# Tuning a minibinder against a SnoaL-like protein

The target was a SnoaL-like domain-containing protein from leotiomyceta.

Target sequence: MDLRKFYFNYISAINTSTDLTTDLRPYVKEGLIHSHDDKTPMSVDAFVQMIRQSQKDLPGLHFGIDMLVVENDSAKEDTGNIASRIRLSYEPSPGSTQVFFEHCMYHVEEGKIARVWSVLDGAGQKWLEEHYGDKP

Starting binder: MSTIDELIEEAKANPTPDVKLGLREKIYMMFGGVMSDERLERAVRRFEREADAAIAEARRRSGER

Backbone model:
């Protein structure tokens, strides 16, 4: 499978969908692992809820692909790994744009994302510390 | 950006296991590394108690015994 095209289409669906559960179901396995403990499976609906909450929290949220590397499994069709640097942009107020970067790794099995690992970069972490860190 | 209280209200408005799990993992993603592990786990336990109570109430309203 063409993992680059798959990933571009997946990110496009996130950016444009008005029904994420329906639109992401072709890209994401039921029971994918994207949990803090690297073990707890998630339904597609649970995974989508994370994205919906981010969209609610960050007005105008847009995912740009800044860097993308793919690796097809030589032994299994429709299987491989994706690593990306995502430029997250949003508008906290009219005319203002804020940018974070998120570093993501994915494992794809049977033509769908089965595992996700991600972390916000230093700018994203600093923003969170300033707004939610050591609170009075 | 949502506080823990705002995430609790979202879980109450949509009292399903899927919403609870998605929001719990969002708490870990947002606050992991921002507060101590002890404070984070206390916040997650509080979130889960409220979400579980809302799910149980929703099930009672649907006529479950």
């Amino acid at each position: 499978m063409d993992l680059r095209k798959f990933y571009f289409n997946y990110i496009s669906a996130i950016n444009t969908s008005t029904d994420l559960t329906t639109d992401l179901r072709p890209y994401v396995k039921e029971g994918l692992i994207h949990s803090h403990d690297d073990k707890t499976p998630m339904s597609v609906d649970a995974f989508v809820q994370m994205i919906r909450q981010s969209q609610k929290d960050l007005p105008g949220l847009h995912f740009g692909i800044d860097m993308l590397v793919v690796e097809n499994d030589s032994a299994k069709e429709d299987t491989g790994n994706i690593a990306s640097r995502i430029r997250l942009s949003y508008e906290p107020s009219p005319g203002s744009t804020q940018v974070f970067f998120e570093h993501c790794m994915y494992h794809v099995e049977e033509g769908k994302i089965a595992r996700v690992w991600s972390v916000l970069d230093g700018a994203g972490q600093k923003w969170l510390e300033e707004h939610y860190g050591d609170k009075p | 950006m949502s506080t823990i209280d705002e995430l609790i209200e979202e879980a109450k408005a949509n009292p399903t296991p899927d919403v609870k799990l998605g929001l719990r993992e969002k708490i870990y993603m947002m606050f992991g590394g921002v507060m101590s592990d002890e404070r984070l786990e206390r916040a997650v336990r509080r979130f889960e108690r409220e979400a579980d109570a809302a799910i149980a109430e929703a099930r009672r309203r649907s006529g479950e015994r």

Every structure and binding change described here was predicted by a computational model, not observed in an experiment.

## E25Q/K26G

The short version for E25Q/K26G: likely much worse binding. In the starting design, our reference, E25 on the binder's second helix hydrogen-bonded to target H36, while K26 hydrogen-bonded to target S54 and lay against Q53. This candidate could not be placed confidently on the target. Glycine removes a side chain and tends to loosen a helix, which may have contributed, but the two substitutions could not be separated.

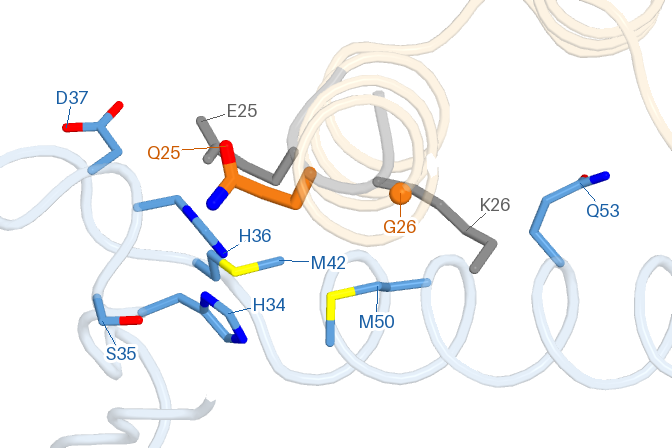
E25Q/K26G near target H36, M42, M50 and Q53, with old side chains in gray, new ones in orange and target residues in blue. Dashes in these pictures mark polar contacts in a single prediction; the text goes by what most predictions agree on, which may be fewer bonds.

## L21E/E25A/F31Y

With L21E/E25A/F31Y in the binder, the complex was predicted to be far less stable. Binder L21 had rested against target M42 and A46, which glutamate only grazed. Alanine at 25 kept contact with target M42 but gave up H36 and M50. Binder Y31 added a hydrogen bond to the backbone of target Y132, and K26 gained a salt bridge to target D57, but apparently these did not make up for the losses.

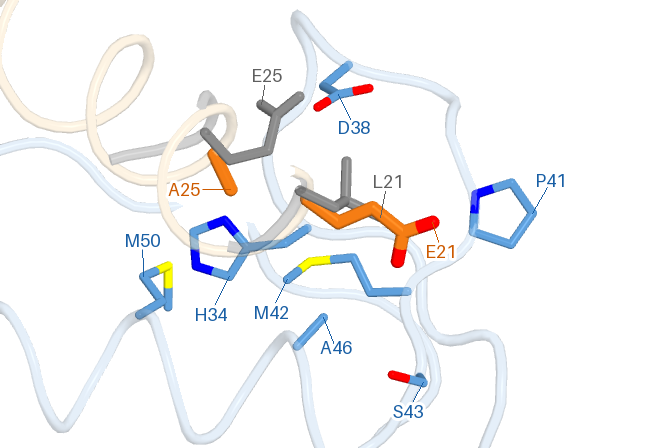
E25A and L21E near target M42, S43, A46 and M50.

## D18N/G22L

D18N/G22L raised a flag for a large predicted loss of affinity. Binder D18 hydrogen-bonded to target S43 but sat near the like charge of D45, a repulsion that asparagine would remove. Binder G22 lay just off target M42, A46, Q49 and M50, where leucine may not have had room. No reliable pose emerged to test either idea.

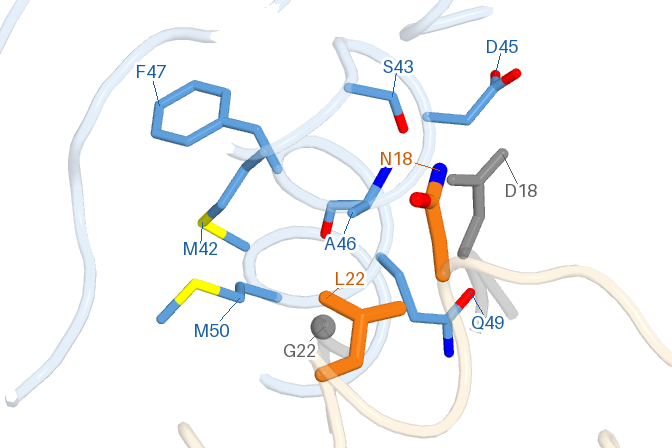
D18N/G22L laid onto the earlier design's pose, near target S43, D45, A46 and M50.

## E10V/L23Y/F31M

The computed verdict on E10V/L23Y/F31M was strongly detrimental. In the reference, binder E10 formed a salt bridge from the first helix to target K56, L23 leaned on target Q49 and Q53, and F31 met target Y132. Valine cannot make that salt bridge, but with two packing residues also changed and the pose uncertain, the cause stayed open.

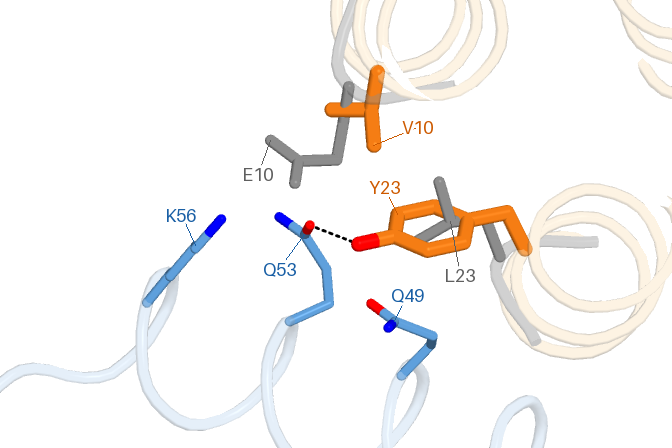
L23Y and E10V near target Q49, Q53 and K56.

## E25A/K26Y

The predicted effect of E25A/K26Y on binding was positive. Binder Y26 lay along target Q53, S54 and D57 and hydrogen-bonded to D57, replacing lysine's bond to S54. Binder A25 gave up the bonds to target H36 but stayed against M42 and M50. Elsewhere, binder R24 gained a salt bridge to target D37, and L21 traded target M42 and A46 for T40.

Tyrosine offers both a broad ring and a polar tip, which plausibly suited this polar stretch of target helix, although it was never tested alone. Both substitutions were carried forward in the new reference.

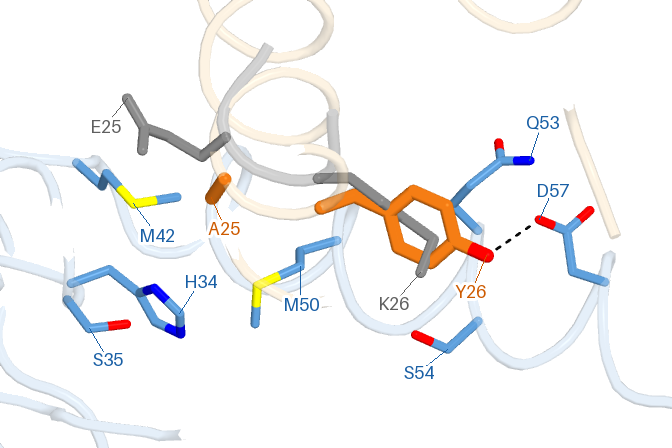
E25A/K26Y near target M42, M50, Q53, S54 and D57.

## L23M/M29H/G32S

In the model, engagement of the target by L23M/M29H/G32S persisted about unchanged. Where binder M29 had made only glancing contacts, histidine settled against target M50 and hydrogen-bonded to E102 and S118. Methionine at 23, however, lost leucine's close fit to target Q49 and Q53, and binder S32 merely brushed target H36 and Q125. A gain and a loss may have cancelled. We kept the reference.

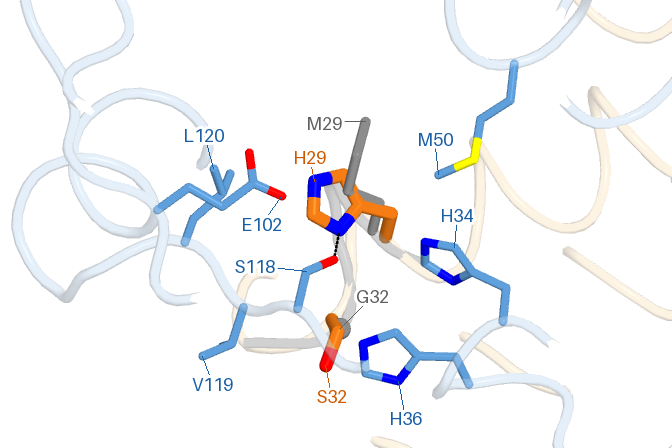
M29H and G32S near target H36, M50, E102 and S118.

## L21E/R45E

In short, L21E/R45E likely left binding as it was. Binder L21 now leaned only on target T40, and glutamate loosened that contact. Position 45, in the binder's third helix, had no steady target contact with either charge. Neither position seemed to contribute much, and the reference stood.

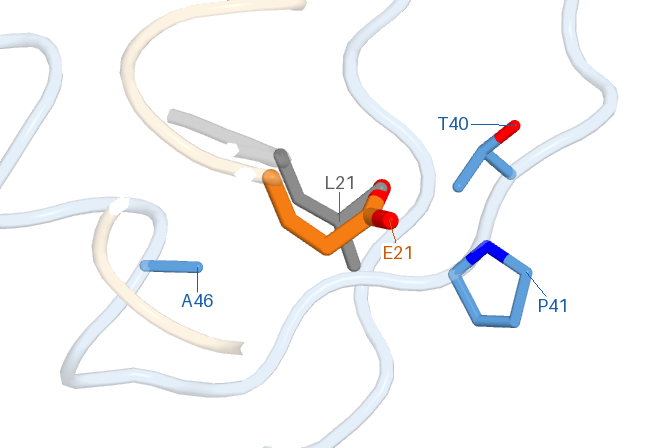
L21E near target T40, P41 and A46.

## G22P/L23M/R39K

Once the binder acquired G22P/L23M/R39K, the expected complex was much less stable. Binder R39, in the third helix, had hydrogen-bonded to the backbone of target G133, but the candidate gave no trustworthy pose to compare. L23M had already appeared in a neutral candidate, so suspicion fell on the shorter lysine and especially on proline, which disrupts a helix's backbone hydrogen bonding.

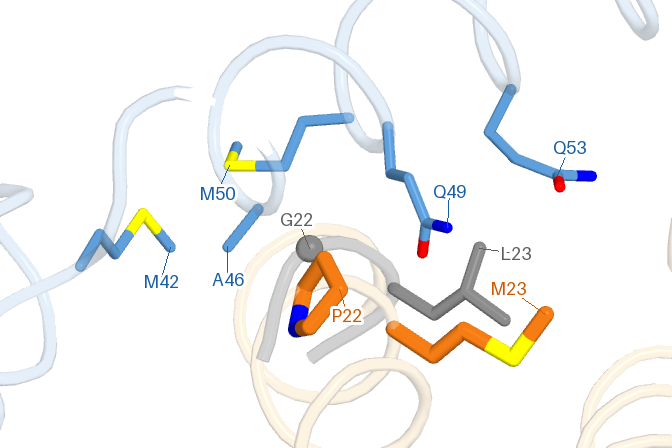
G22P and L23M near target A46, Q49, M50 and Q53.

## L21E/F31Y

L21E/F31Y was flagged as probably making no difference to predicted affinity. Binder E21 again only skimmed target T40, M42 and A46, while Y31 met target Y132 as phenylalanine had. The reference was retained.

Both substitutions had earlier accompanied E25A in a large predicted loss. Here A25 was present too, but with tyrosine rather than lysine at 26, which suggested that binder Y26 mattered.

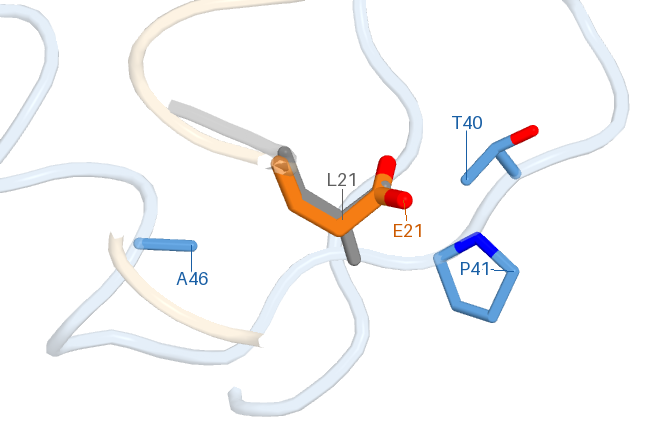
L21E beside target T40, P41 and A46.

## L21D/M29H/A56R

For L21D/M29H/A56R, the computed verdict was beneficial. Binder H29 again replaced methionine's loose contacts, nestling against target M50 and S118 and hydrogen-bonding to E102. Binder D21 lost leucine's contact with target T40, and position 56 made no steady contact before or after. Binder R39 gained a salt bridge to target D134, while R24 lost its bridge to target D37 and A25 left target M42.

Histidine can both pack and donate a hydrogen bond to a carboxylate, making it the likeliest contributor, though no candidate isolated it. All three substitutions entered the new reference.

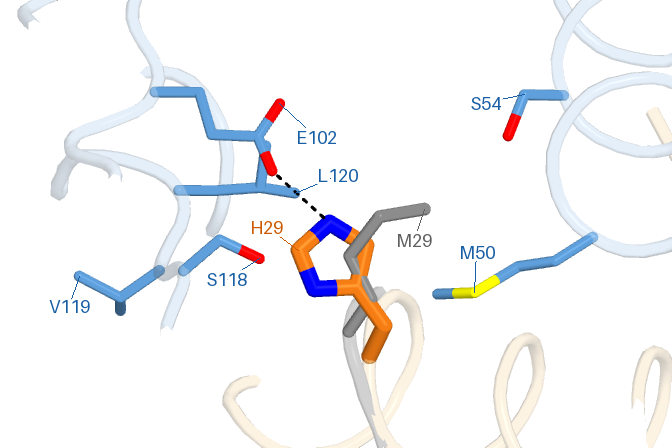
M29H near target M50, E102 and S118.

## Y28N/M30G/V34H

The modelled effect of Y28N/M30G/V34H on binding was negative. Binder N28 stayed against target H36, as tyrosine had, and added a hydrogen bond to its backbone. But glycine at 30 largely vacated methionine's contact with target L128, and histidine at loop position 34 kept target L128 and E129 while losing G133. Binder H29 also slipped from target M50 and S118 toward H36. The lost packing probably outweighed the new contacts, and we kept the reference.

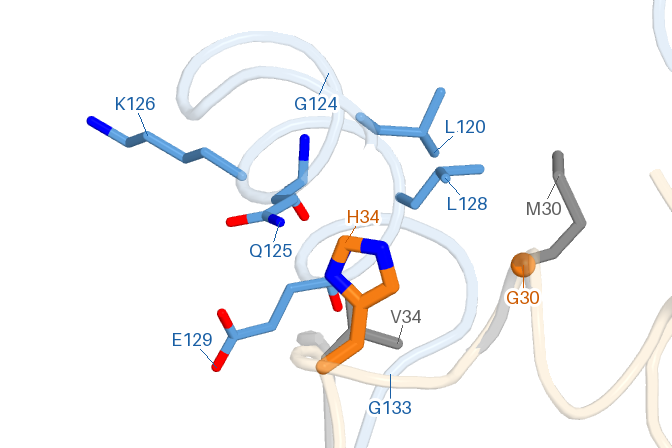
V34H and M30G near target L128, E129 and G133.

## E10L/H29S/R39K

Predicted engagement of the target by E10L/H29S/R39K waned sharply. The substitutions struck three polar links: binder E10 to target K56, H29 to target E102, and R39 to target D134. Leucine has no charge, serine has little reach, and lysine lacks arginine's broad hydrogen-bonding group. Without a dependable pose, we could not apportion the loss.

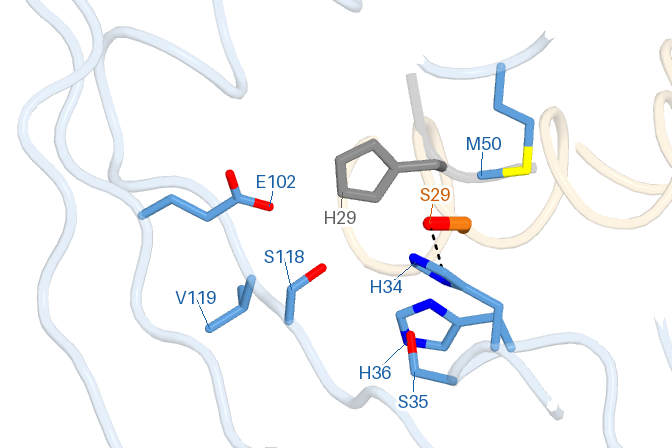
H29S near target M50, E102 and S118.

## L7K/V19K/G22A

The brief answer for L7K/V19K/G22A: likely far weaker binding. Binder L7 had rested on target Q53 and V19 on target Q49, and both became long, charged side chains. The model found no convincing placement. Every replacement of binder G22 had now coincided with that result, hinting at a tight space, though other substitutions always came along.

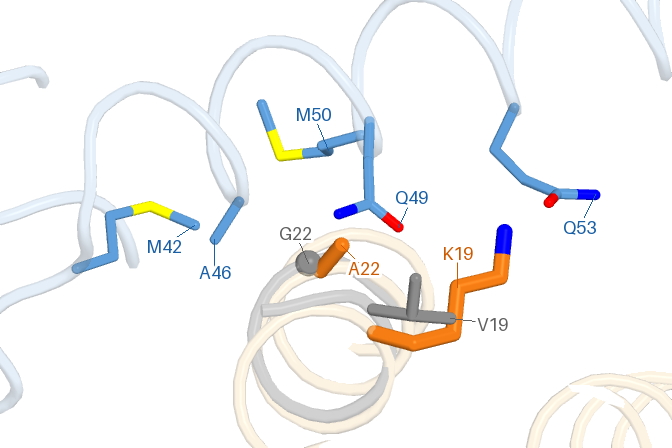
G22A and V19K near target A46, Q49, M50 and Q53.

## L23Q/R39N

Given L23Q/R39N, the complex was computed to be much less stable. Binder Q23 exchanged leucine's packing against target Q49 and Q53 for a hydrogen bond to Q53. Binder N39 reduced the salt bridge with target D134 to a hydrogen bond. The pose shifted, and binder M1 lost its contact, and S2 its backbone bond, with target D57. The new hydrogen bonds seemed poor substitutes for nonpolar fit and charge pairing.

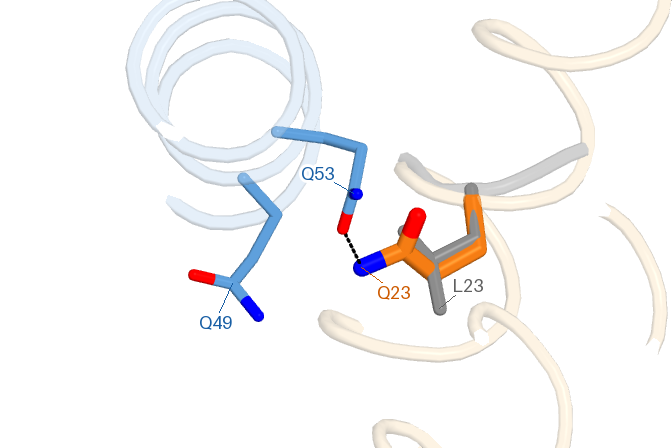
L23Q near target Q49 and Q53.

## T3V/A25P

The flag on T3V/A25P was a steep predicted drop in affinity. Locally, both looked useful: binder V3 reached target Y132, where threonine had no steady contact, and P25 touched target M42 as well as M50. Yet binder M1 lost target D57 and Y132, and S2 lost its hydrogen bond to target Q53. Proline may have strained the helix, or valine may have disturbed the binder's N-terminus.

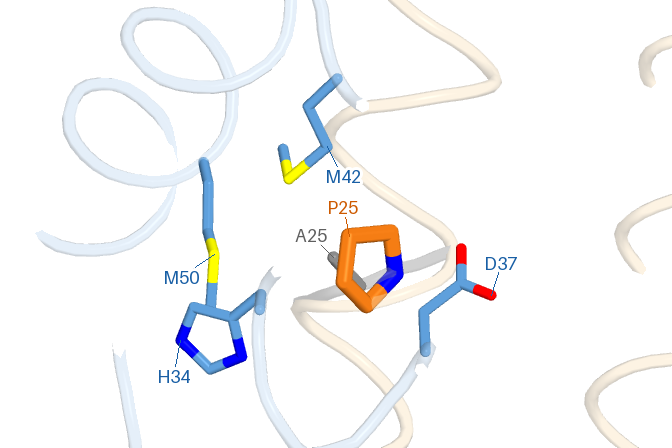
A25P near target M42 and M50.

## S2N/V19A/F31L

The model judged S2N/V19A/F31L detrimental to predicted binding. Binder S2 had hydrogen-bonded to target Q53 and D57, whereas asparagine lost these bonds and only brushed target Y132. Binder M1 left target D57 too. Alanine at 19 scarcely reached target Q49, while leucine at 31 preserved contact with target Y132. The losses at binder positions 2 and 19 were the more plausible causes.

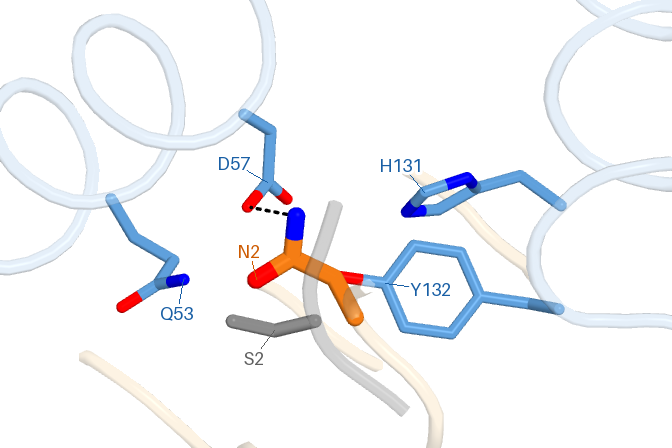
S2N near target Q53, D57 and Y132.

## L7N/L23F/A25F

The expected effect of L7N/L23F/A25F on binding was strongly negative. Binder N7 all but lost leucine's contact with target Q53. Binder F23 kept target Q53 but not Q49, and F25 lay against target T40 and M42 instead of M50. The pose moved, and binder V19 also lost target Q49. The two rings may have been too bulky for the earlier arrangement. The reference stayed.

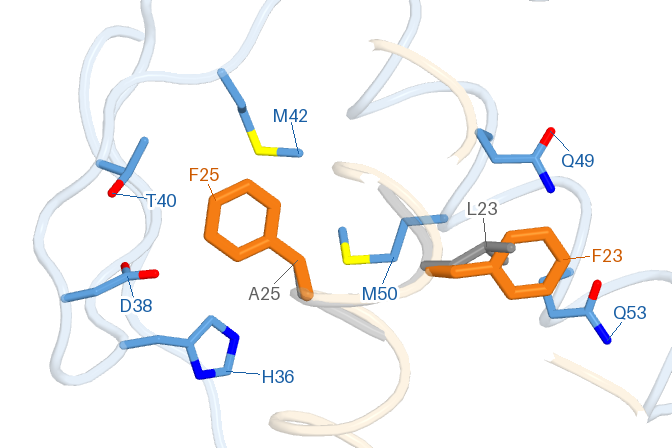
A25F and L23F near target T40, M42, M50 and Q53.

## What this target wanted

The best design was the last reference, carrying L21D/E25A/K26Y/M29H/A56R, with a confidently modelled interface and better predicted binding than the start.

Final binder: MSTIDELIEEAKANPTPDVKDGLRAYIYHMFGGVMSDERLERAVRRFEREADAAIREARRRSGER

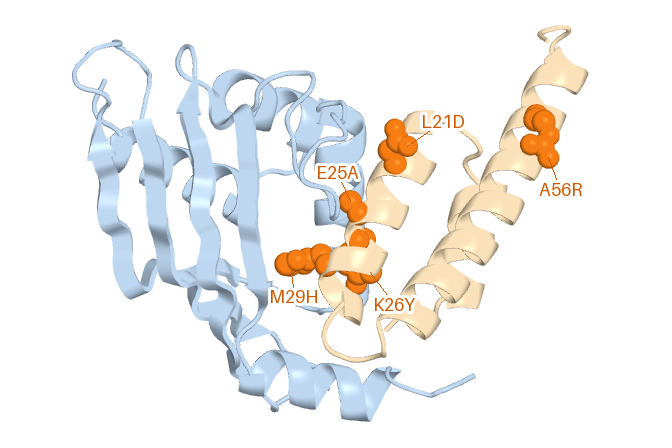
The whole final complex, with the target in pale blue, the binder in pale orange and side chains that differ from the start as orange spheres.

The predictions favored a binder whose second helix carried side chains that both pack and hydrogen-bond: tyrosine at 26 for target M50, Q53, S54 and D57, and histidine at 29 for target M50, E102 and S118. Nearby, they favored small residues, glycine at 22 and alanine at 25.

Around this center, they favored nonpolar contacts: binder L7, V19 and L23 against target Q49 and Q53, binder M30 and V34 against target L128, and an aromatic residue at 31 against target Y132. The polar anchors worth keeping were binder S2 to target Q53 and D57, binder E10 to target K56, and binder R39 to target D134. Binder positions 45 and 56 made no steady contact, and 21 accepted an acidic residue once Y26 was present.

Since substitutions always came in groups, these assignments remained inferences. The predictions argued against proline or new glycines in the second helix, bulk at 22 or 25, disturbing the N-terminus, and trading good packing or a salt bridge for a lone hydrogen bond.